The target, an anti-anti-sigma factor from Cellulomonas: MPPATPSDHRGPAGEVTTRTGTSDGIVVVLTGEVDAGLQPQMDAALDAVVRSGGAGGLVVDAEELTYIDSVGVSFLLRLREHTGGGRLTVLGTPPRVRTLLDLIGVTSRFDLHDRI

The starting binder, a nanobody of 116 residues: QVQLQESGGGLVQAGGSLRLSCVASGRGVNLNFMVWFRQAPGKERKFVAAIIADVPVYAESVKGRFTISRDNAKNTVHLQMNSLKPEDTAVYYCHSYDMRYGETYWGKGTQVTVSS

Folding the sequences together gives this model.
Amino acid sequence: MPPATPSDHRGPAGEVTTRTGTSDGIVVVLTGEVDAGLQPQMDAALDAVVRSGGAGGLVVDAEELTYIDSVGVSFLLRLREHTGGGRLTVLGTPPRVRTLLDLIGVTSRFDLHDRI
Amino acid sequence: QVQLQESGGGLVQAGGSLRLSCVASGRGVNLNFMVWFRQAPGKERKFVAAIIADVPVYAESVKGRFTISRDNAKNTVHLQMNSLKPEDTAVYYCHSYDMRYGETYWGKGTQVTVSS
């Protein structure tokens, strides 16, 4: 695998946070570039989702997401495991992310909403 | 370019086990996005299991019975299938996506037949 370079497709460093959504569910907010460098933030967000026990639902807000790699996709799939067997709702899905999920064949596990 | 070759299919009685292998070969093999699909006669190809950045993911119908694993030294992904049911009868396909080159790959499939 060739090493990443500063000019590689990435923009500004990203962020993974959580907030309370409607119905007391959890909204996981993805901003900027979500990759392995954000593992601690992804772990913290997953811990919050697990602690909630799934009550009130789980939604991912990707309105400000610009890039995601395999670690980020695995995070989305782990979050999906906490939806009670349903598809994981992703709001503001960037076209690049939809394309990536389509190419790897896992899109059926998500309820993807485009940016408007 | 990467080529994928599945093996390990065959005929087995219900309750039995099979271990499928998918060997990747070619230039710059990368196994970060590896997925198993299956296709029963007259049906659409359906997701079975994936291993993405070392995180295994399973369809609900196989959870607890199938285990996906990766052997990077051999460029191989395995699907251990236990407690097989007639409903598991299908052609099993290995699928991968290489983010570095934006390319998808499919194997030719291996037949699994589970008799009652």

The site was a largely helical surface of the target, where hydrophobic residues such as Val73, Leu77, Leu100, Leu103 and Ile104 lay alongside the polar Asp69, Ser70, Ser74, Arg78 and Arg109. The starting nanobody met it with Phe33 from CDR1, with Ile52, Ala53, Val55, Val57 and Tyr58 from CDR2, and with Tyr97 and Met99 from CDR3. Numbering runs sequentially along each chain and follows no antibody scheme.

Every structure here was predicted, and every verdict on binding was computed from those models rather than measured. Each candidate was made from the best design so far, the incumbent, and compared with it.

The first candidate combined Val35 to Tyr in CDR1 with Met99 to Ile in CDR3, and it was strongly disfavored by the calculation. Val35 had only grazed the target's Ile104, while Met99 had rested on Asp69 and Leu100. The mutant could not be placed reliably on the target, so there were no new contacts to interpret and no way to divide the blame. The starting design remained the incumbent.

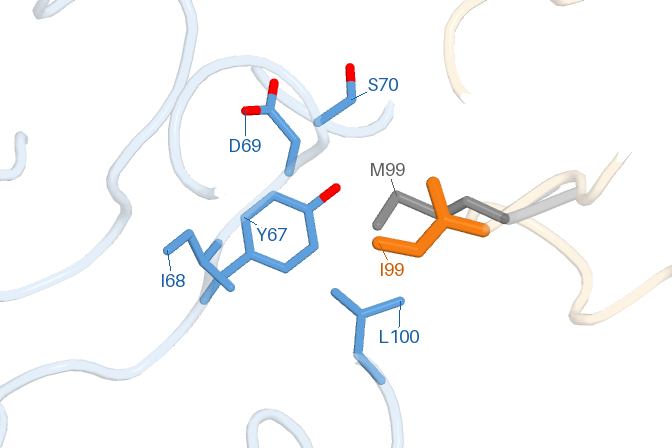
Met99 to Ile, with the old side chain in gray, the new one in orange, and target residues Tyr67, Ile68, Asp69, Ser70 and Leu100 in blue. These views use one predicted model apiece and draw its polar contacts as dashes; the discussion ignores those that don't recur across predictions.

Pairing Val55 to Ile in CDR2 with Tyr97 to His in CDR3 left predicted binding essentially unchanged. Ile55 met the target's Ser74 and Arg78 as valine had. The smaller ring of His97 kept Leu100 but lost Leu103, and the binder's Ile52 and Val57 came away from Leu77. Those losses were apparently minor or offset, and the pair was not kept.

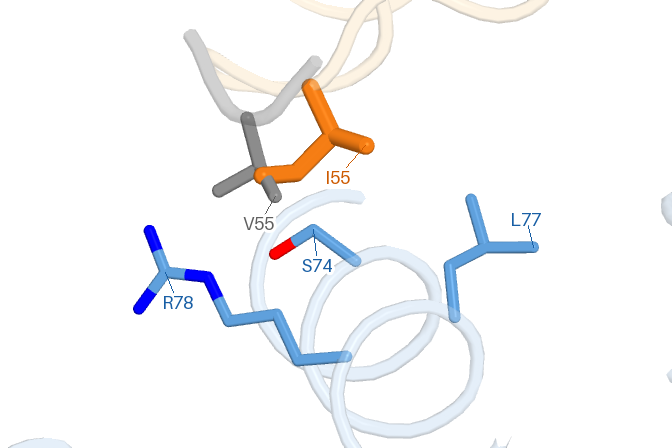
Val55 to Ile beside the target's Ser74, Leu77 and Arg78.

Arg100 to Tyr, in CDR3, was predicted to be neutral. Neither side chain made lasting contact with the target, which probably explains why exchanging a positive charge for an aromatic ring mattered so little. Arginine stayed.

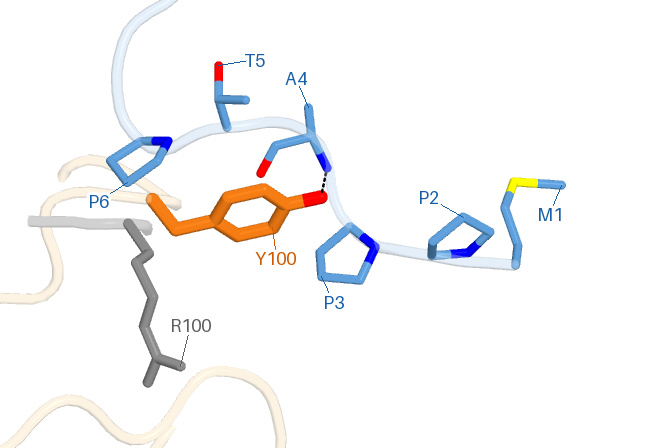
Arg100 to Tyr, shown with target residues Met1 through Pro6.

With Met99 to Ala, the modelled interface improved greatly. Methionine had lain against the target's Asp69 and Leu100, whereas alanine only brushed Tyr67 and Ile68. The gains appeared in CDR1, where Asn32 now met the target's Ser70, Phe33 reached Asp69 and Val35 settled against Ile104, although Ala53 in CDR2 lost Val71. The long methionine may have been holding the neighboring loop off the surface. This candidate became the incumbent.

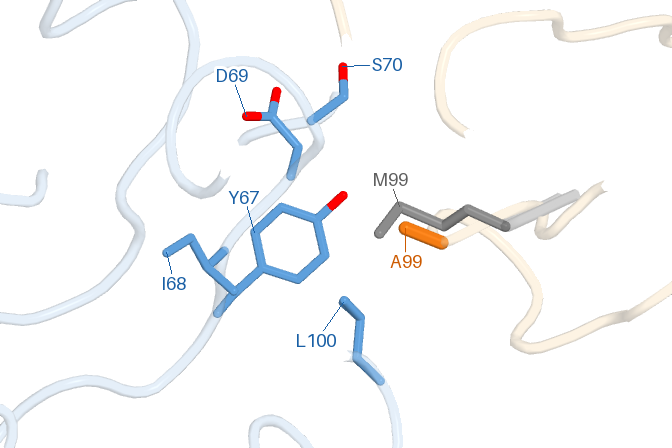
Met99 to Ala among the target's Tyr67, Ile68, Asp69, Ser70 and Leu100.

Gly102 to Arg, in CDR3, underperformed badly in silico. Glycine had made no stable contact, and the arginine brought a positive charge close to the target's Arg96. The binder's Ile52 and Val55 also lost touch with Leu77. Charge repulsion or the looser CDR2 fit could have contributed in this setting, and the candidate was discarded.

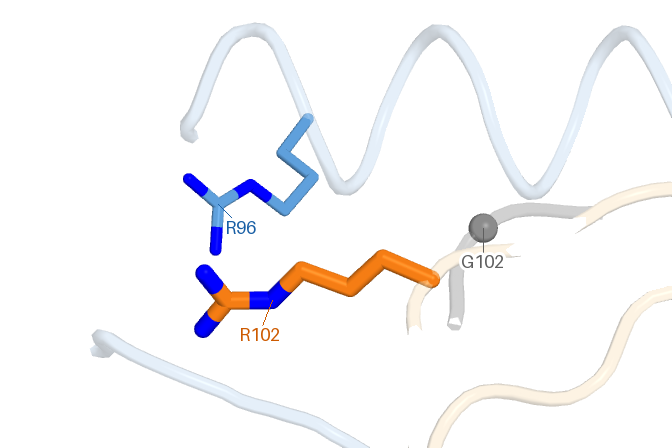
Gly102 to Arg near the target's Arg96.

Changing Phe33 to Trp in CDR1 reduced predicted binding. Both rings touched the target's Asp69, Ser70, Val73, Leu100 and Ile104, so the extra bulk found no new partner, and the binder's Val57 lost its contact with Val106. Perhaps the larger ring nudged the nanobody out of position in a space that phenylalanine already filled. Phe33 was retained.

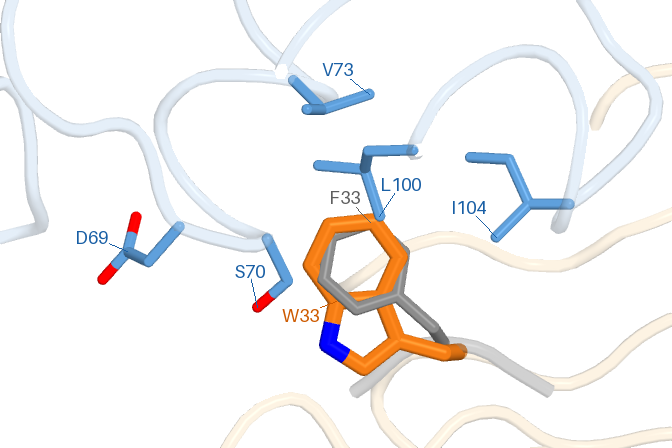
Phe33 to Trp with the target's Asp69, Ser70, Val73, Leu100 and Ile104.

Thr104 to Gln, in the binder's CDR3, was neither favored nor disfavored by the calculation. Both polar side chains leaned on the target's Leu103, whose hydrocarbon side chain offered an amide nothing to hydrogen-bond with. The incumbent stood.

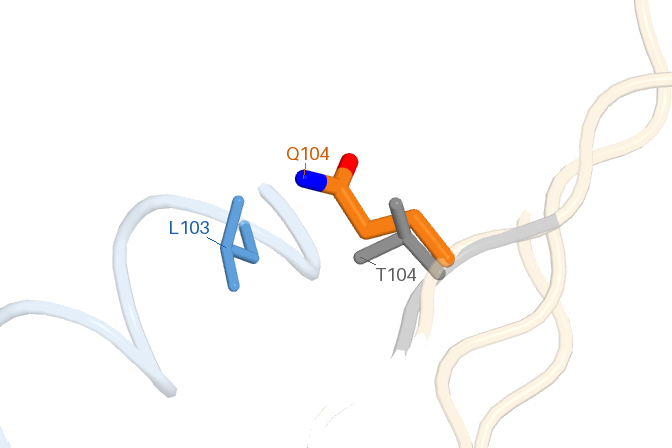
The binder's Thr104 to Gln next to the target's Leu103.

Val57 to Leu, in CDR2, also came out neutral in the prediction. Leucine kept valine's contacts with the target's Leu77, Val106 and Arg109. Elsewhere in the binder, Phe37 gained Gly105 and Ala53 regained Val71, while Ile52 lost Leu77 and Ile104, and Val55 lost Leu77. The gains and losses seemed to cancel, and valine stayed.

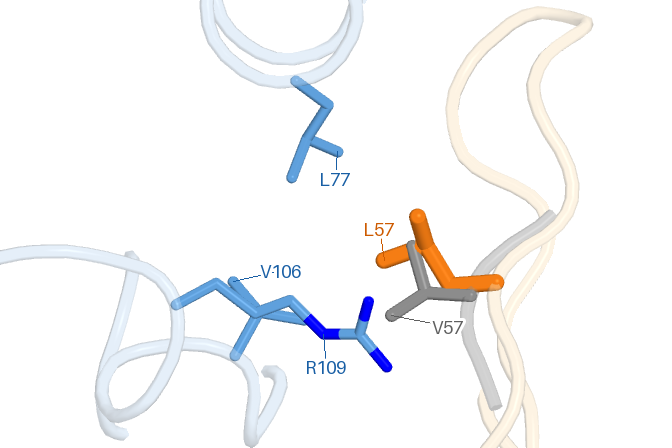
Val57 to Leu alongside the target's Leu77, Val106 and Arg109.

A candidate carrying both Val55 to Tyr and Gly102 to Arg outperformed the incumbent in silico by a wide margin. Tyr55 preserved valine's contacts with the target's Ser74, Leu77 and Arg78, and extended to Glu81, forming a hydrogen bond. Tyrosine suits such a mixed patch, with a ring to cover nonpolar atoms and a hydroxyl to meet a carboxylate. Arg102 now lay against the target's Arg96 despite their shared charge. The binder's Ala53 gained Val71, while Ile52 lost Leu77 and Val57 lost Arg109.

Because Gly102 to Arg alone had done so poorly on the same incumbent, the tyrosine most likely drove the gain, though it was never tested without the arginine. Both mutations were carried forward.

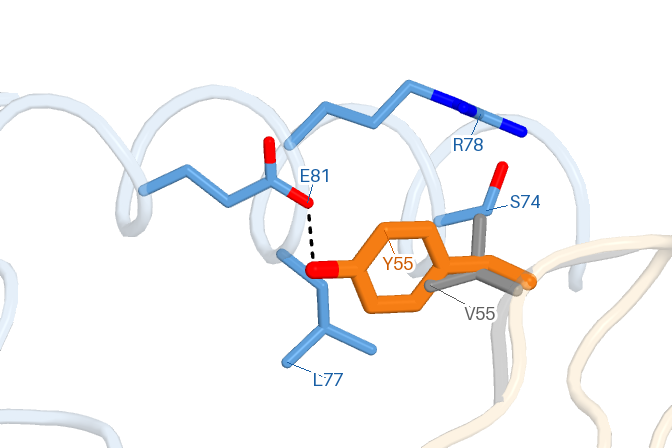
Val55 to Tyr with the target's Ser74, Leu77, Arg78 and Glu81.

When Asn32 to Ser in CDR1 was combined with Tyr55 to Trp, the modelled interface deteriorated. Ser32 only skimmed the target's Ser70, where asparagine had made firm contact. Trp55 held Ser74 and Arg78 but gave up Leu77 and Glu81, hydrogen bond included. The binder's Tyr97 gained Ile104, and Phe33 lost Asp69. Losing the bond to Glu81 was a plausible cause, but the two mutations were not separated, and neither was kept.

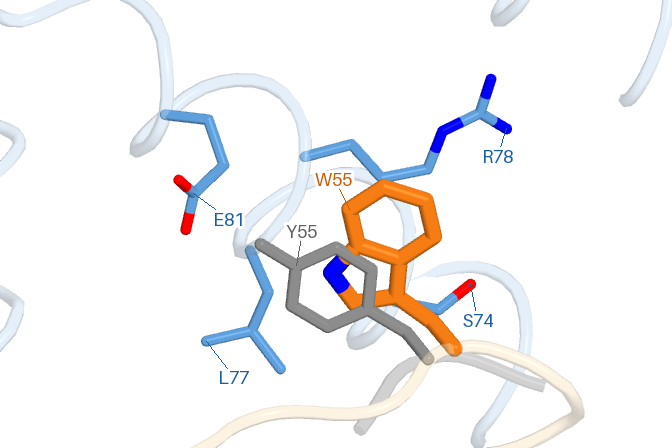
Tyr55 to Trp beside the target's Ser74, Leu77, Arg78 and Glu81.

Tyr97 to Trp was predicted to be strongly deleterious. The larger ring kept the target's Leu100 and Leu103 and even added Ile104. However, the binder's Val35 lost Ile104, framework residue Phe47 lost Val106, and His95 lost its hydrogen bond to the backbone of Leu103. Tryptophan seems to have won its extra contact by displacing its neighbors, and Tyr97 remained.

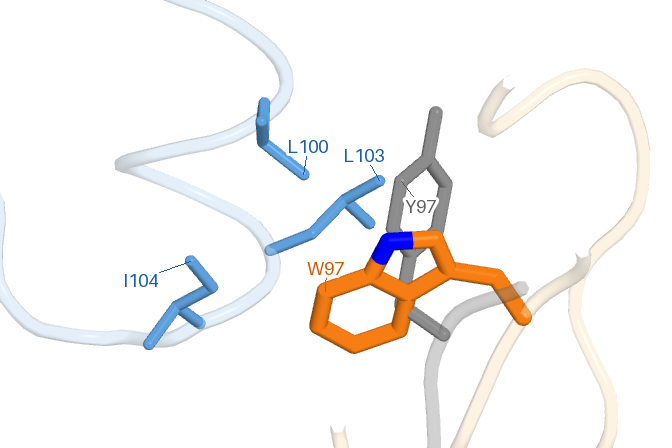
Tyr97 to Trp against the target's Leu100, Leu103 and Ile104.

Asn32 to Gly improved predicted binding. Asparagine had rested on the target's Ser70, while glycine hardly reached it, so the contacts did not explain the gain. Glycine allows backbone shapes that other residues resist, which might have eased the fit of CDR1. The mutation joined the incumbent.

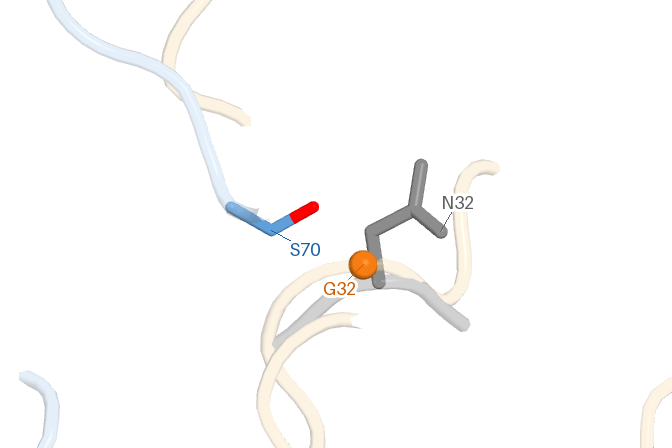
Asn32 to Gly next to the target's Ser70.

After Arg102 to Tyr, predicted binding was about the same. Tyrosine lay against the target's Arg96 as arginine had, without the like charge. That this brought no benefit suggests repulsion was a small burden in this incumbent, and that charge alone may not explain the earlier result for Gly102 to Arg. Arg102 stayed.

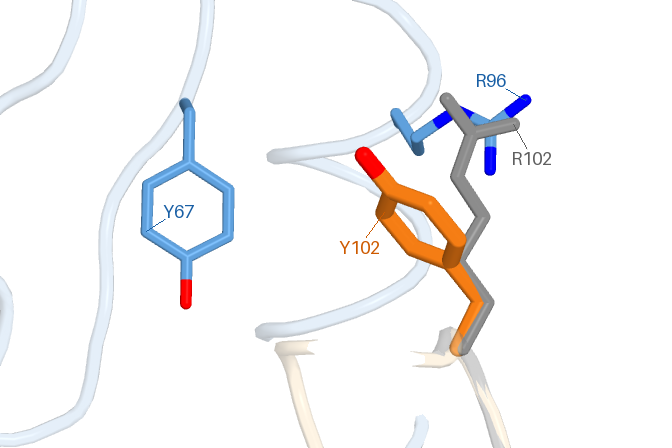
Arg102 to Tyr with the target's Tyr67 and Arg96.

Tyr58 to Met, in CDR2, performed on a par with the incumbent in silico. Both residues hydrogen-bonded to the target's Arg109 through their backbone, so the side chain presumably had little to contribute. The mutation was not adopted.

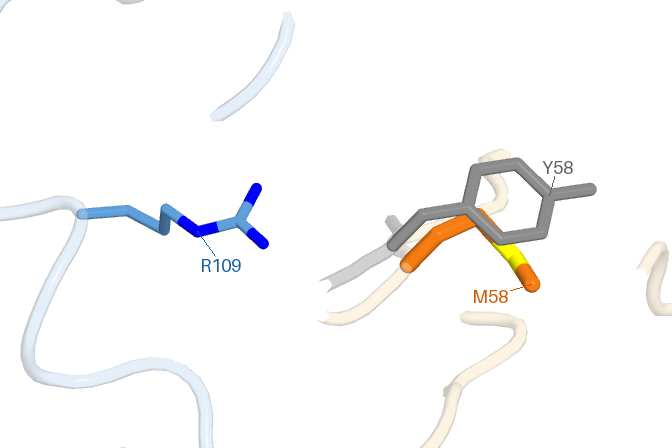
Tyr58 to Met near the target's Arg109.

Ile52 to Leu, in CDR2, was disfavored by the calculation. Isoleucine had touched the target's Ser70, Val73, Ser74 and Ile104, and leucine retained only Ile104. A new hydrogen bond from the binder's Gly32 backbone to Ser70 did not make up the difference. The two side chains are isomers, which points to shape: branching close to the backbone probably fitted this helix better. Ile52 was kept.

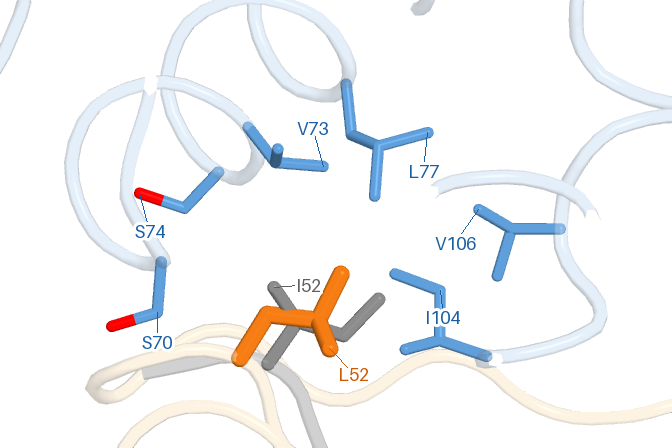
Ile52 to Leu among the target's Ser70, Val73, Ser74, Leu77, Ile104 and Val106.

Together, Phe33 to Arg and Ala99 to Ser sharply reduced predicted binding. Phe33 had spanned the target's Asp69, Ser70, Val73, Leu100 and Ile104, and Ala99 had by now settled against Tyr67. The model found no dependable arrangement for the mutant complex. A charge in that largely hydrophobic spot would be expected to be costly, but the serine's share was unknown. Both were dropped.

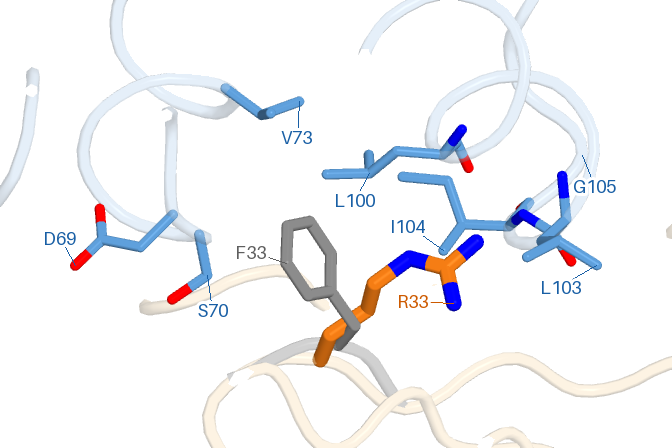
Phe33 to Arg, with the variant laid onto the incumbent's pose, amid target residues including Asp69, Val73, Leu100 and Ile104.

With Phe33 to Leu, the modelled interface deteriorated severely. Of phenylalanine's partners on the target, leucine reached only Ile104. The binder's Val35, Phe47 and Ala53 lost Ile104, Val106 and Ser70 respectively, and its Lys63 came close to the like-charged Arg109, although the Gly32 backbone gained a hydrogen bond to Ser70. Hydrophobicity alone appeared insufficient without the breadth of the ring, and the incumbent held.

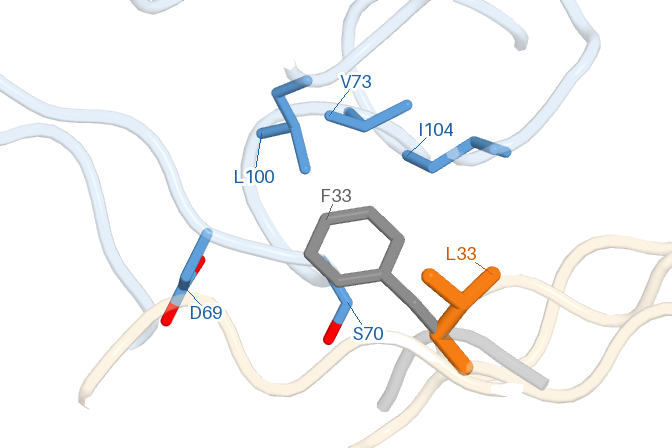
Phe33 to Leu with the target's Asp69, Ser70, Val73, Leu100 and Ile104.

Tyr58 to Leu was predicted to be neutral. As with methionine, the backbone hydrogen bond to the target's Arg109 survived, supporting the idea that this position worked through its main chain. Tyrosine stayed.

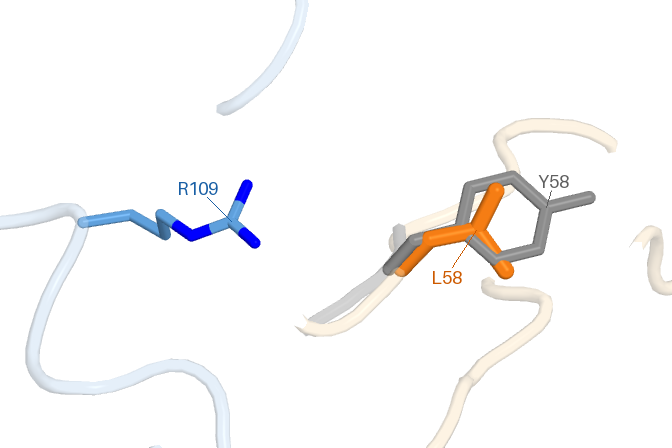
Tyr58 to Leu beside the target's Arg109.

The combination of Tyr55 to Arg and Tyr58 to Gly underperformed heavily in silico. Arg55 formed a salt bridge with the target's Glu81 and a hydrogen bond to Ser74, but it lost Leu77 and pressed a positive charge against Arg78. Gly58 kept the backbone bond to Arg109, while the binder's Ile52 lost Ile104. Repulsion, lost hydrophobic contact or a floppier backbone at Gly58 could each have outweighed the salt bridge. Neither mutation was kept.

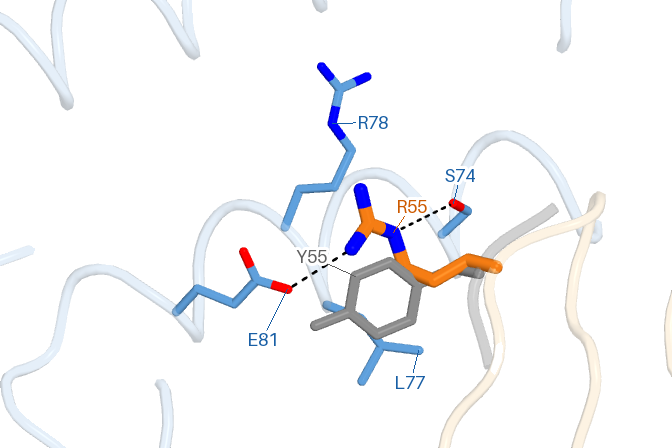
Tyr55 to Arg with the target's Ser74, Leu77, Arg78 and Glu81.

The best design overall carried Asn32 to Gly, Val55 to Tyr, Met99 to Ala and Gly102 to Arg. It far outperformed the starting nanobody in silico, and its interface was predicted with confidence.

Its sequence: QVQLQESGGGLVQAGGSLRLSCVASGRGVNLGFMVWFRQAPGKERKFVAAIIADYPVYAESVKGRFTISRDNAKNTVHLQMNSLKPEDTAVYYCHSYDARYRETYWGKGTQVTVSS

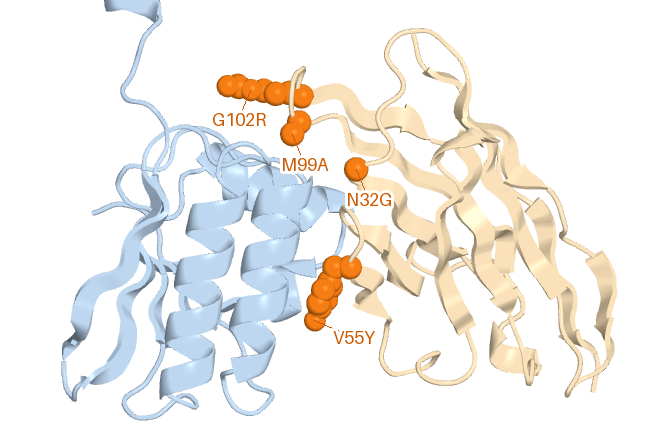
The final complex, with the target in pale blue, the binder in pale orange and the side chains that differ from the start as orange spheres.

Against this target, the predictions favored a closely fitted hydrophobic center. The binder's Phe33 and Ile52 each bridged the target's Val73 and Ile104, while Tyr97 covered Leu100 and Leu103, with support from the binder's Val35, Phe47 and His95. At position 55 they favored tyrosine, seen alongside Arg102, which could both touch the target's Leu77 and hydrogen-bond to Glu81. Small residues were preferred at binder positions 32 and 99, facing the target's stretch from Tyr67 to Ser70. Position 58 held Arg109 through its backbone and tolerated methionine or leucine, and modest changes at binder positions 57 and 104 made little difference.

The calculations argued against tryptophan at 33 or 97, leucine at 33 or 52, and arginine at 102 without Tyr55. Arginine at 33 or 55 also looked risky, though each was tried only with a second mutation. Above all, they favored side chains sized to let their neighbors stay seated on the target, even when a larger one could make more contacts of its own.